Interviewer: The target is a putative sporulation initiation phosphotransferase F from Desulfobacteraceae: MPQETEIPVLASHMGNNETVMIIDDVAEQIEIATVILKKLGYRAVSASSGEEAITYLKSASVDILILDMVMEPGMDGLDTYKKILEIHPGQKAVIVSGYAENNRVKQLQRLGATHYVKKPYTIDKIGKALKEALEK

The starting design is an 83-residue minibinder: RRRRRRRRRRRRRRRSDERLLRIFRRAKRFYRAALRVLLFYLAFGPDSGGPGSGRIREIFEILYRILKRVARAFDRRERELLQ

Predicted complex (target, then binder):
């Protein structure tokens, strides 16, 4: 058996208390993402649907989204992001998707969500993507 | 008088739906617990560093996708039962 050790603390990917909104229809994914974000030094808010996220964002703002591409029922990630941009032009986002980039992911990237992480994601991958997206 | 029979049939159907919801909710707790364990491992567990670790993570990623599909199917069915 190869020797596997716990990965060291991710100091290079730490946030600075930015508010991150997790938009994902899977409750367990929201729970784990919230733990990841707290460990990385972010504030976490969540929405279980595109519609819920849009409702929240009409009266509040966040620094960046973790946006799931496939949500059921209702709006997918692209539809959701388009509506969010009407409320908050230039809203930063990291796209998360289960497989390879497709046409809808490419459309999101052209709209401004330039960073992509394949699901299931790790704390290292999501931390790197968030830091890069926030710095640009 | 015939209306009482129709009302009793509606009550029996509602009770049957309630039993199905209990079964689905118990199954839902099980697969949600399993999904949480898989997501925790995939988020915080060791990355591949040798032949065995890469295969184990690959297997867990497959299980995650299966459980996610099962979870979504159960959630969809539960919504149908609640209307």

Where do they meet?

Designer: The binder's first helix lies against a target helix bearing acidic Glu28 and Glu31 and hydrophobic Ile32, Val35 and Ile36, and also reaches target Pro120 and Ile123. Its second helix runs past target loops, from Lys118 and Lys119 to acidic Asp25, Asp68 and Glu72. All structures and binding effects here are computed predictions, not measurements.

Interviewer: What does p.Gly45Thr + p.Arg65His do?

Designer: Predicted binding is improved, making this the best design so far. In the binder's second helix, Arg65 sits near the like-charged target Lys118, whereas His65 rests against target Gly98. Thr45, in the connecting loop, grazes target Thr122, where glycine has no lasting contact. Relief of repulsion is a plausible cause, but the swaps cannot be credited separately.

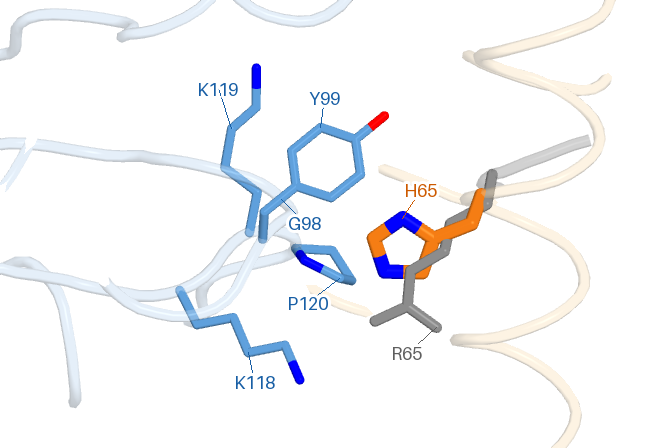
The p.Arg65His swap, old side chain gray and new orange, with target residues including Gly98 and Lys118 in blue. These views use one predicted model apiece and draw its polar contacts as dashes; some don't hold up in repeat predictions, and the text doesn't count them.

Interviewer: And adding p.Phe40Tyr + p.Arg76Asn?

Designer: Predicted binding is essentially unchanged, so neither is kept. Tyr40 preserves the first helix's contact with target Ile32 and adds a hydrogen bond to target Glu31, while binder Tyr64 gains one to target Lys119. Asn76, however, loses arginine's salt bridge to target Glu72. The gains and the loss may cancel.

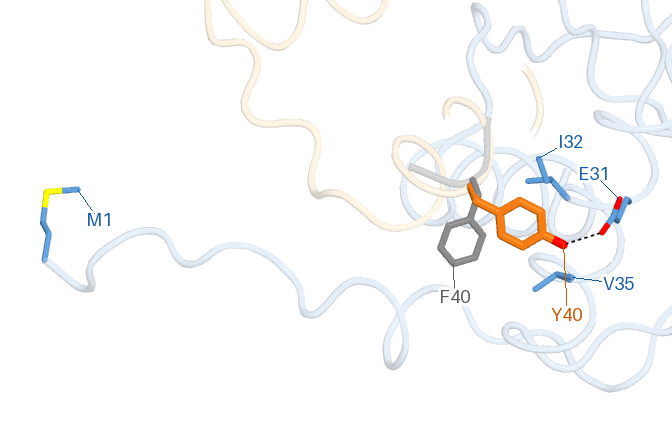
The p.Phe40Tyr swap beside target Glu31, Ile32 and Val35.

Interviewer: How does p.Leu39Arg + p.His65Tyr fare?

Designer: It is strongly disfavored by the calculation. Binder Leu39 normally nestles against target Glu28, Gln29 and Ile32, and His65 against target Gly98. The mutant cannot be placed reliably, so its contacts are unknown. Burying a charge at 39 or crowding the target loop with a larger ring could be responsible.

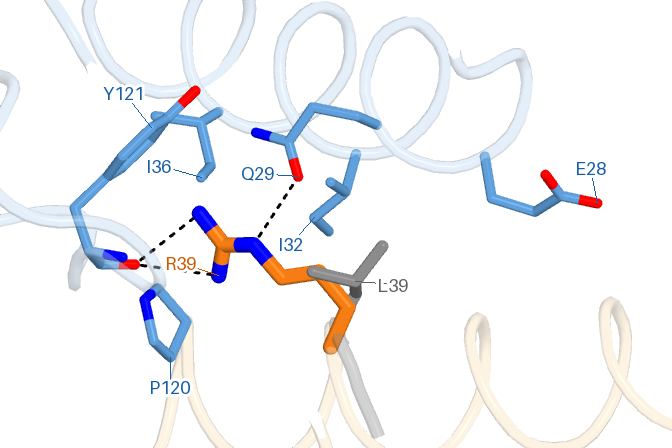
The p.Leu39Arg swap with target Glu28, Gln29 and Ile32.

Interviewer: What about p.Ala43Lys + p.His65Lys?

Designer: Predicted binding is greatly reduced, and no dependable arrangement emerges. Binder Ala43 makes a backbone-to-backbone hydrogen bond with target Ile123, a close approach that may leave little room for lysine. Lys65 replaces the ring lying on target Gly98 and could restore repulsion from target Lys118.

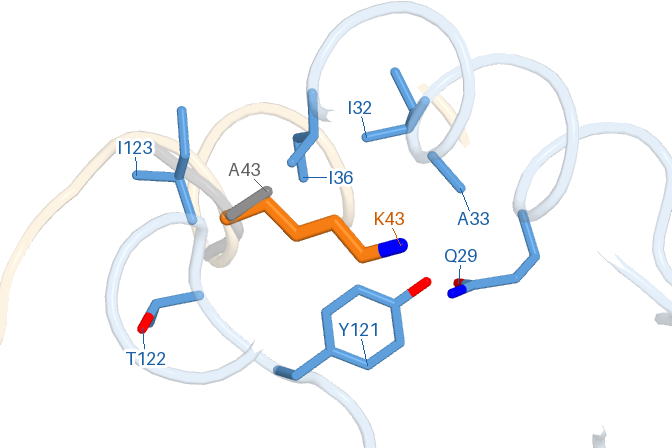
The p.Ala43Lys swap among target Ile32, Ile36 and Ile123.

Interviewer: And p.Leu35Lys + p.Ala43Gly?

Designer: The calculation disfavors it. Binder Leu35 only brushes target Val26 and Glu28, while Ala43 bonds to the target backbone. Glycine could make that bond too, but its flexibility may loosen the helix. The mutant's placement is uncertain, so this is conjecture, and the lysine may contribute.

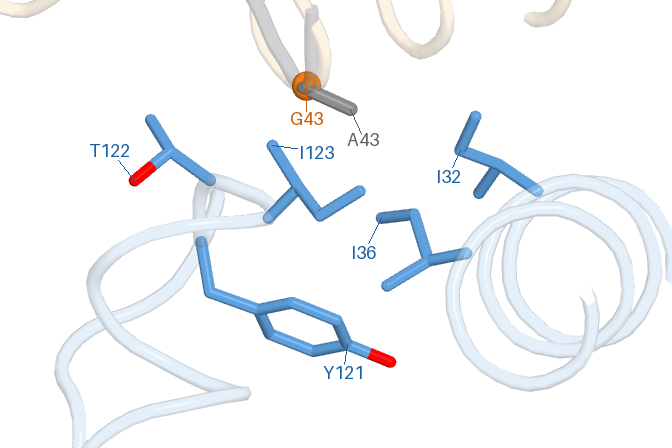
The p.Ala43Gly swap near target Ile36 and Ile123.

Interviewer: What happens with p.Tyr64Gln + p.Arg72Gln, in the second helix?

Designer: Predicted binding is reduced. Tyr64 leans on target Pro120, whereas Gln64 merely skims target Val26 and Lys119. Arg72 forms salt bridges with target Asp25 and Glu72 and bonds to the backbone of target Val70; neutral Gln72 manages only a hydrogen bond to target Glu72. A new contact between binder Phe60 and target Lys119 apparently cannot compensate.

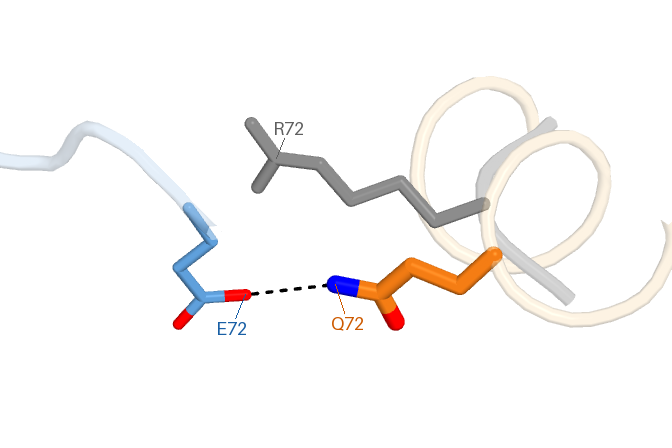
The p.Arg72Gln swap by target Glu72, with the old binder laid onto the new pose.

Interviewer: How about p.Asp47Glu + p.Arg72Lys?

Designer: This mutant is favored by the calculation and becomes the best design so far. In the binder's loop, Asp47 hardly reaches target Lys125. Glutamate, one carbon longer, forms a salt bridge with it and lies against target Thr122. Lys72 retains the bridge to target Asp25 but drops arginine's other contacts. That suggests the loop supplies the gain, though neither swap is isolated.

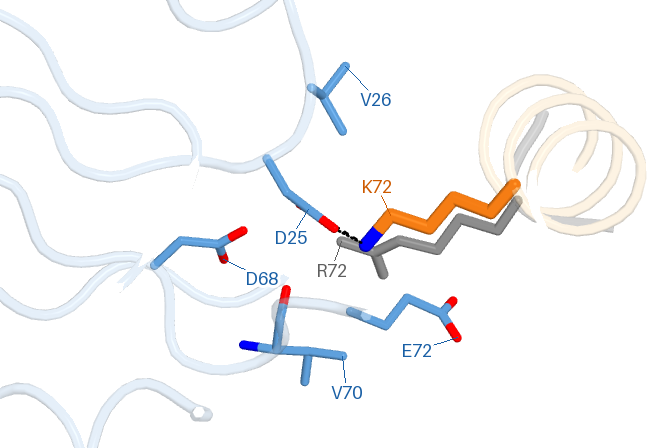
The p.Arg72Lys swap with target Asp25, Val70 and Glu72.

Interviewer: What does p.Phe40Leu + p.Phe44Leu do to that design?

Designer: It reduces predicted binding. Binder Phe40 covers target Glu31, Ile32 and Val35, while Leu40 reaches only Ile32. Phe44 spans target Val35, Ile36, Lys39 and Ile123, and Leu44 holds none of them steadily. Binder Leu35 gains contact with target Glu28, but the smaller side chains seem unable to cover this hydrophobic patch.

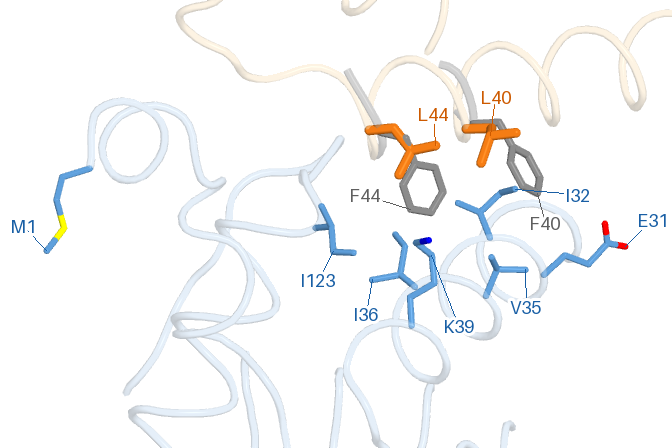
The p.Phe40Leu + p.Phe44Leu swaps facing target Ile32, Val35, Ile36 and Ile123.

Interviewer: And p.Glu47Asn + p.Tyr64Glu?

Designer: Predicted binding is sharply reduced. Asn47 loses the loop's hold on target Thr122 and Lys125. Glu64 trades tyrosine's packing against target Lys119 and Pro120 for a salt bridge to that lysine. Elsewhere, binder Ala43 and Lys68 gain contacts, but His65 leaves target Gly98 and Arg76 loses its bridge to target Glu72. New charge pairs apparently need not repay what they displace.

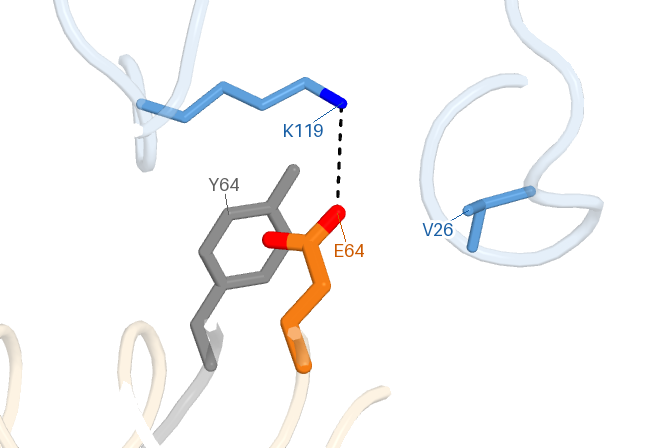
The p.Tyr64Glu swap by target Val26 and Lys119, with the old binder laid onto the new pose.

Interviewer: What about p.Leu42Ala alone?

Designer: Predicted binding is improved, and the swap is carried forward. Both residues touch target Pro120 from the first helix. With alanine, binder Ala43 reaches target Ile36 and Glu61 forms a salt bridge with target Lys118, although Arg36 packs less against target Glu31 and Arg76 loses its bridge. The smaller side chain may let the binder settle differently.

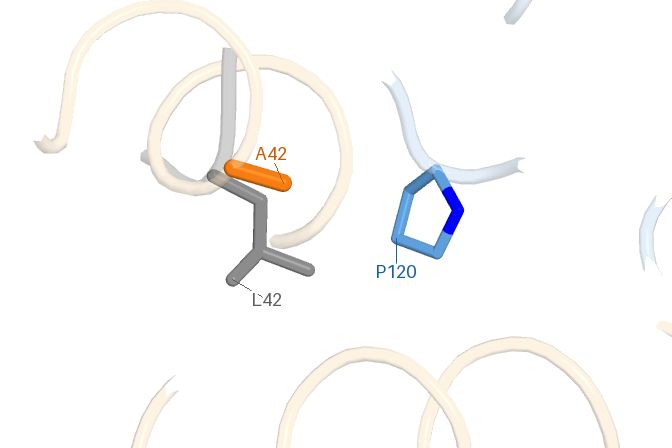
The p.Leu42Ala swap against target Pro120.

Interviewer: And p.Ile62Pro?

Designer: That is disfavored by the calculation. Neither residue has a lasting target contact, yet neighboring binder Glu61 slips off target Pro120. Proline lacks the backbone hydrogen that helical bonding needs, so it probably distorts the second helix.

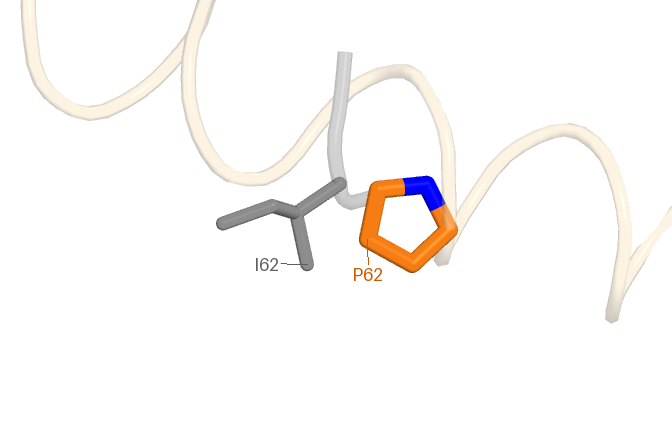
The p.Ile62Pro swap, with no target residue close enough to draw.

Interviewer: How does p.Leu39Phe + p.Phe44Trp + p.Lys72Tyr come out?

Designer: Predicted binding is greatly reduced. Beforehand, Leu39 fits against target Glu28 and Gln29, Phe44 against target Lys39 and Ile123, and Lys72 pairs with target Asp25. Afterward, the modelled complex is too uncertain to read. Larger rings may crowd the first helix's contact face, and tyrosine cannot supply lysine's charge.

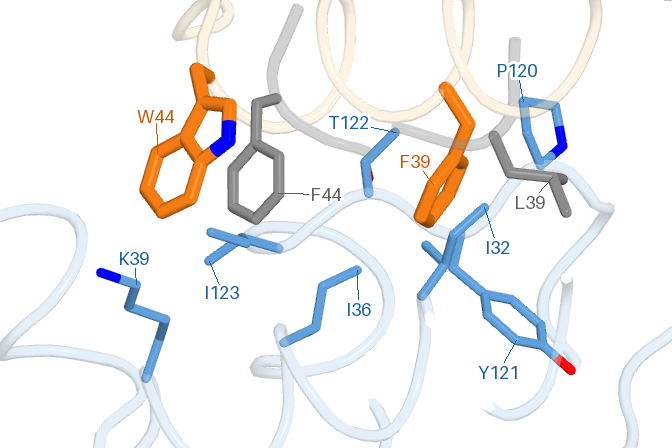
The p.Leu39Phe + p.Phe44Trp swaps with target Ile32, Ile36, Lys39 and Ile123.

Interviewer: What of p.Arg36Lys + p.Ala43Ile?

Designer: The calculation disfavors the pair. Lys36 preserves arginine's contact with target Glu28 and bridge to target Glu31. Ile43 keeps the backbone bond and extends its packing from target Ile36 to Ile32, Tyr121, Thr122 and Ile123. But binder Phe40 loses target Ile32, and Phe44 loses target Lys39 and Ile123. The branched side chain seems to gain contacts at its neighbors' expense.

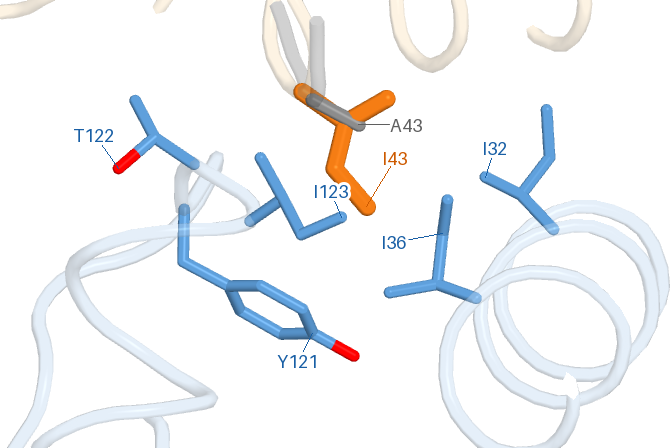
The p.Ala43Ile swap among target Ile32, Ile36, Tyr121 and Ile123.

Interviewer: And p.Gly54Arg + p.Ala71Val + p.Asp75Asn?

Designer: Predicted binding is improved, giving a new best design so far. None of these second-helix positions has a steady target contact before, and afterward only Val71 grazes target Glu28. Elsewhere, binder Leu35 meets target Glu28, Lys72 bonds to the backbone of target Val70, and Arg76 regains target Glu72. Binder Lys68 leaves target Val26 and the like-charged Lys119, while Glu61 leaves target Pro120. The effect looks indirect, and the contacts do not single out a swap.

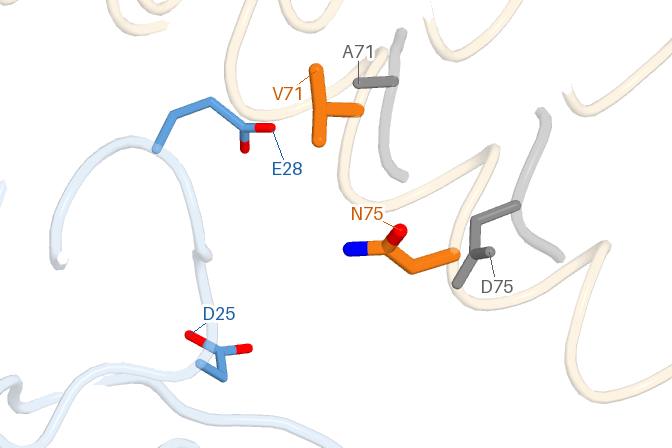
The p.Ala71Val + p.Asp75Asn swaps near target Asp25 and Glu28.

Interviewer: What does p.Arg10Gly + p.Ala42Leu do?

Designer: Predicted binding stays about the same, so neither is adopted. Binder position 10 makes no steady target contact either way, and position 42 still touches target Pro120. Binder Phe44 and Glu61 gain packing, while Glu61, Tyr64 and His65 lose polar bonds to the target loops. Alanine's earlier advantage may therefore depend on the surrounding sequence.

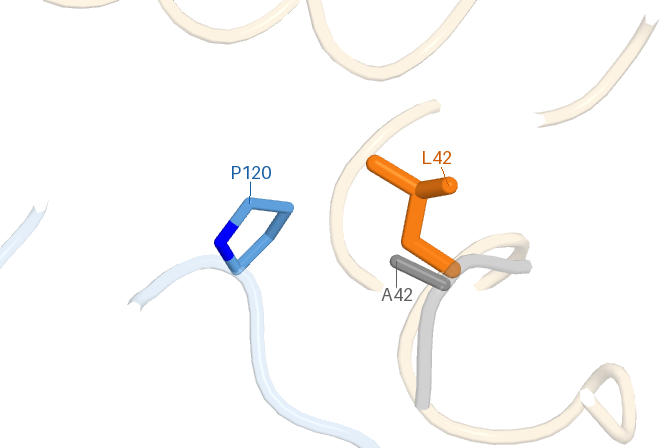
The p.Ala42Leu swap against target Pro120.

Interviewer: How about p.Arg36Tyr + p.Phe44Asp?

Designer: It is heavily disfavored by the calculation. Tyr36 touches target Ile32 but gives up arginine's salt bridges to target Glu28 and Glu31. Asp44 scarcely reaches target Ile123, whereas phenylalanine lies against both it and target Lys39. Despite some new packing elsewhere, binder Lys72 and Arg76 also lose polar bonds. Removing a positive charge beside acids and adding a negative one beside hydrophobic residues are both likely costs.

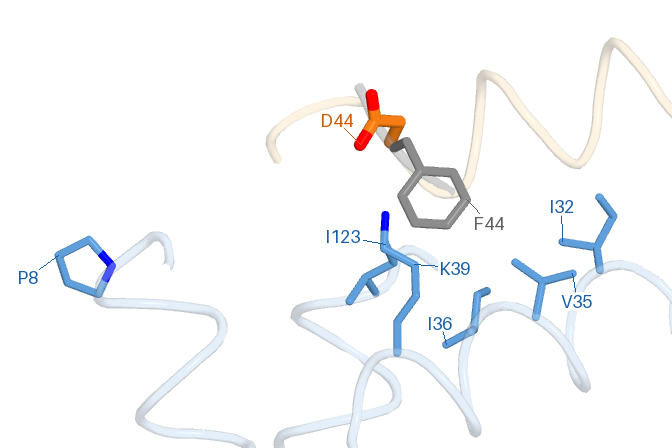
The p.Phe44Asp swap facing target Ile36, Lys39 and Ile123.

Interviewer: Which design is best overall?

Designer: The one carrying p.Leu42Ala + p.Gly45Thr + p.Asp47Glu + p.Gly54Arg + p.Arg65His + p.Ala71Val + p.Arg72Lys + p.Asp75Asn. Its predicted binding is greatly improved over the start, and its interface is modelled with confidence.

Its sequence is: RRRRRRRRRRRRRRRSDERLLRIFRRAKRFYRAALRVLLFYAAFTPESGGPGSRRIREIFEILYHILKRVVKAFNRRERELLQ

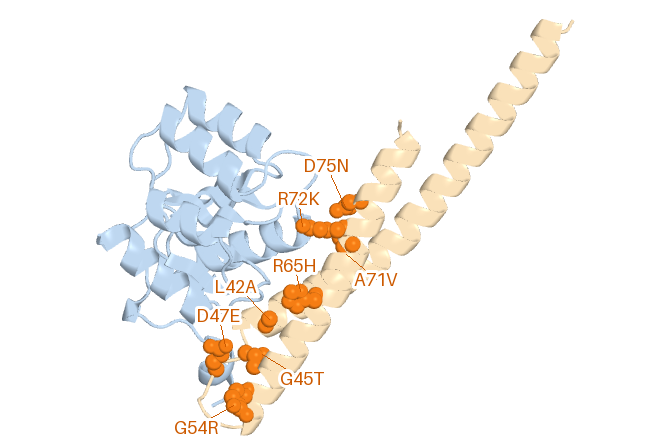
The whole final complex, target pale blue and binder pale orange, with side chains that differ from the start as orange spheres.

Interviewer: So what does this target want from a binder?

Designer: On the first helix, the predictions favor Leu39, Phe40 and Phe44 over the patch around target Ile32 and Ile123, with Arg32 and Arg36 facing target Glu28 and Glu31. Alanine suits position 43, where the backbones meet, and position 42, though less decisively. In the loop, they favor an acid long enough to reach target Lys125, as Glu47 is.

On the second helix, they favor Glu61 opposite target Lys118, Tyr64 against target Lys119 and Pro120, His65 against target Gly98 and Tyr99, and positive side chains at 72 and 76 for target Asp25 and Glu72.

They disfavor proline within that helix, and mutants with charge or extra bulk at 39, glycine or large residues at 43, replacements for Phe44, no ring at 64, or no charge at 72. Most of those swaps come in combinations, so each individual preference remains an inference.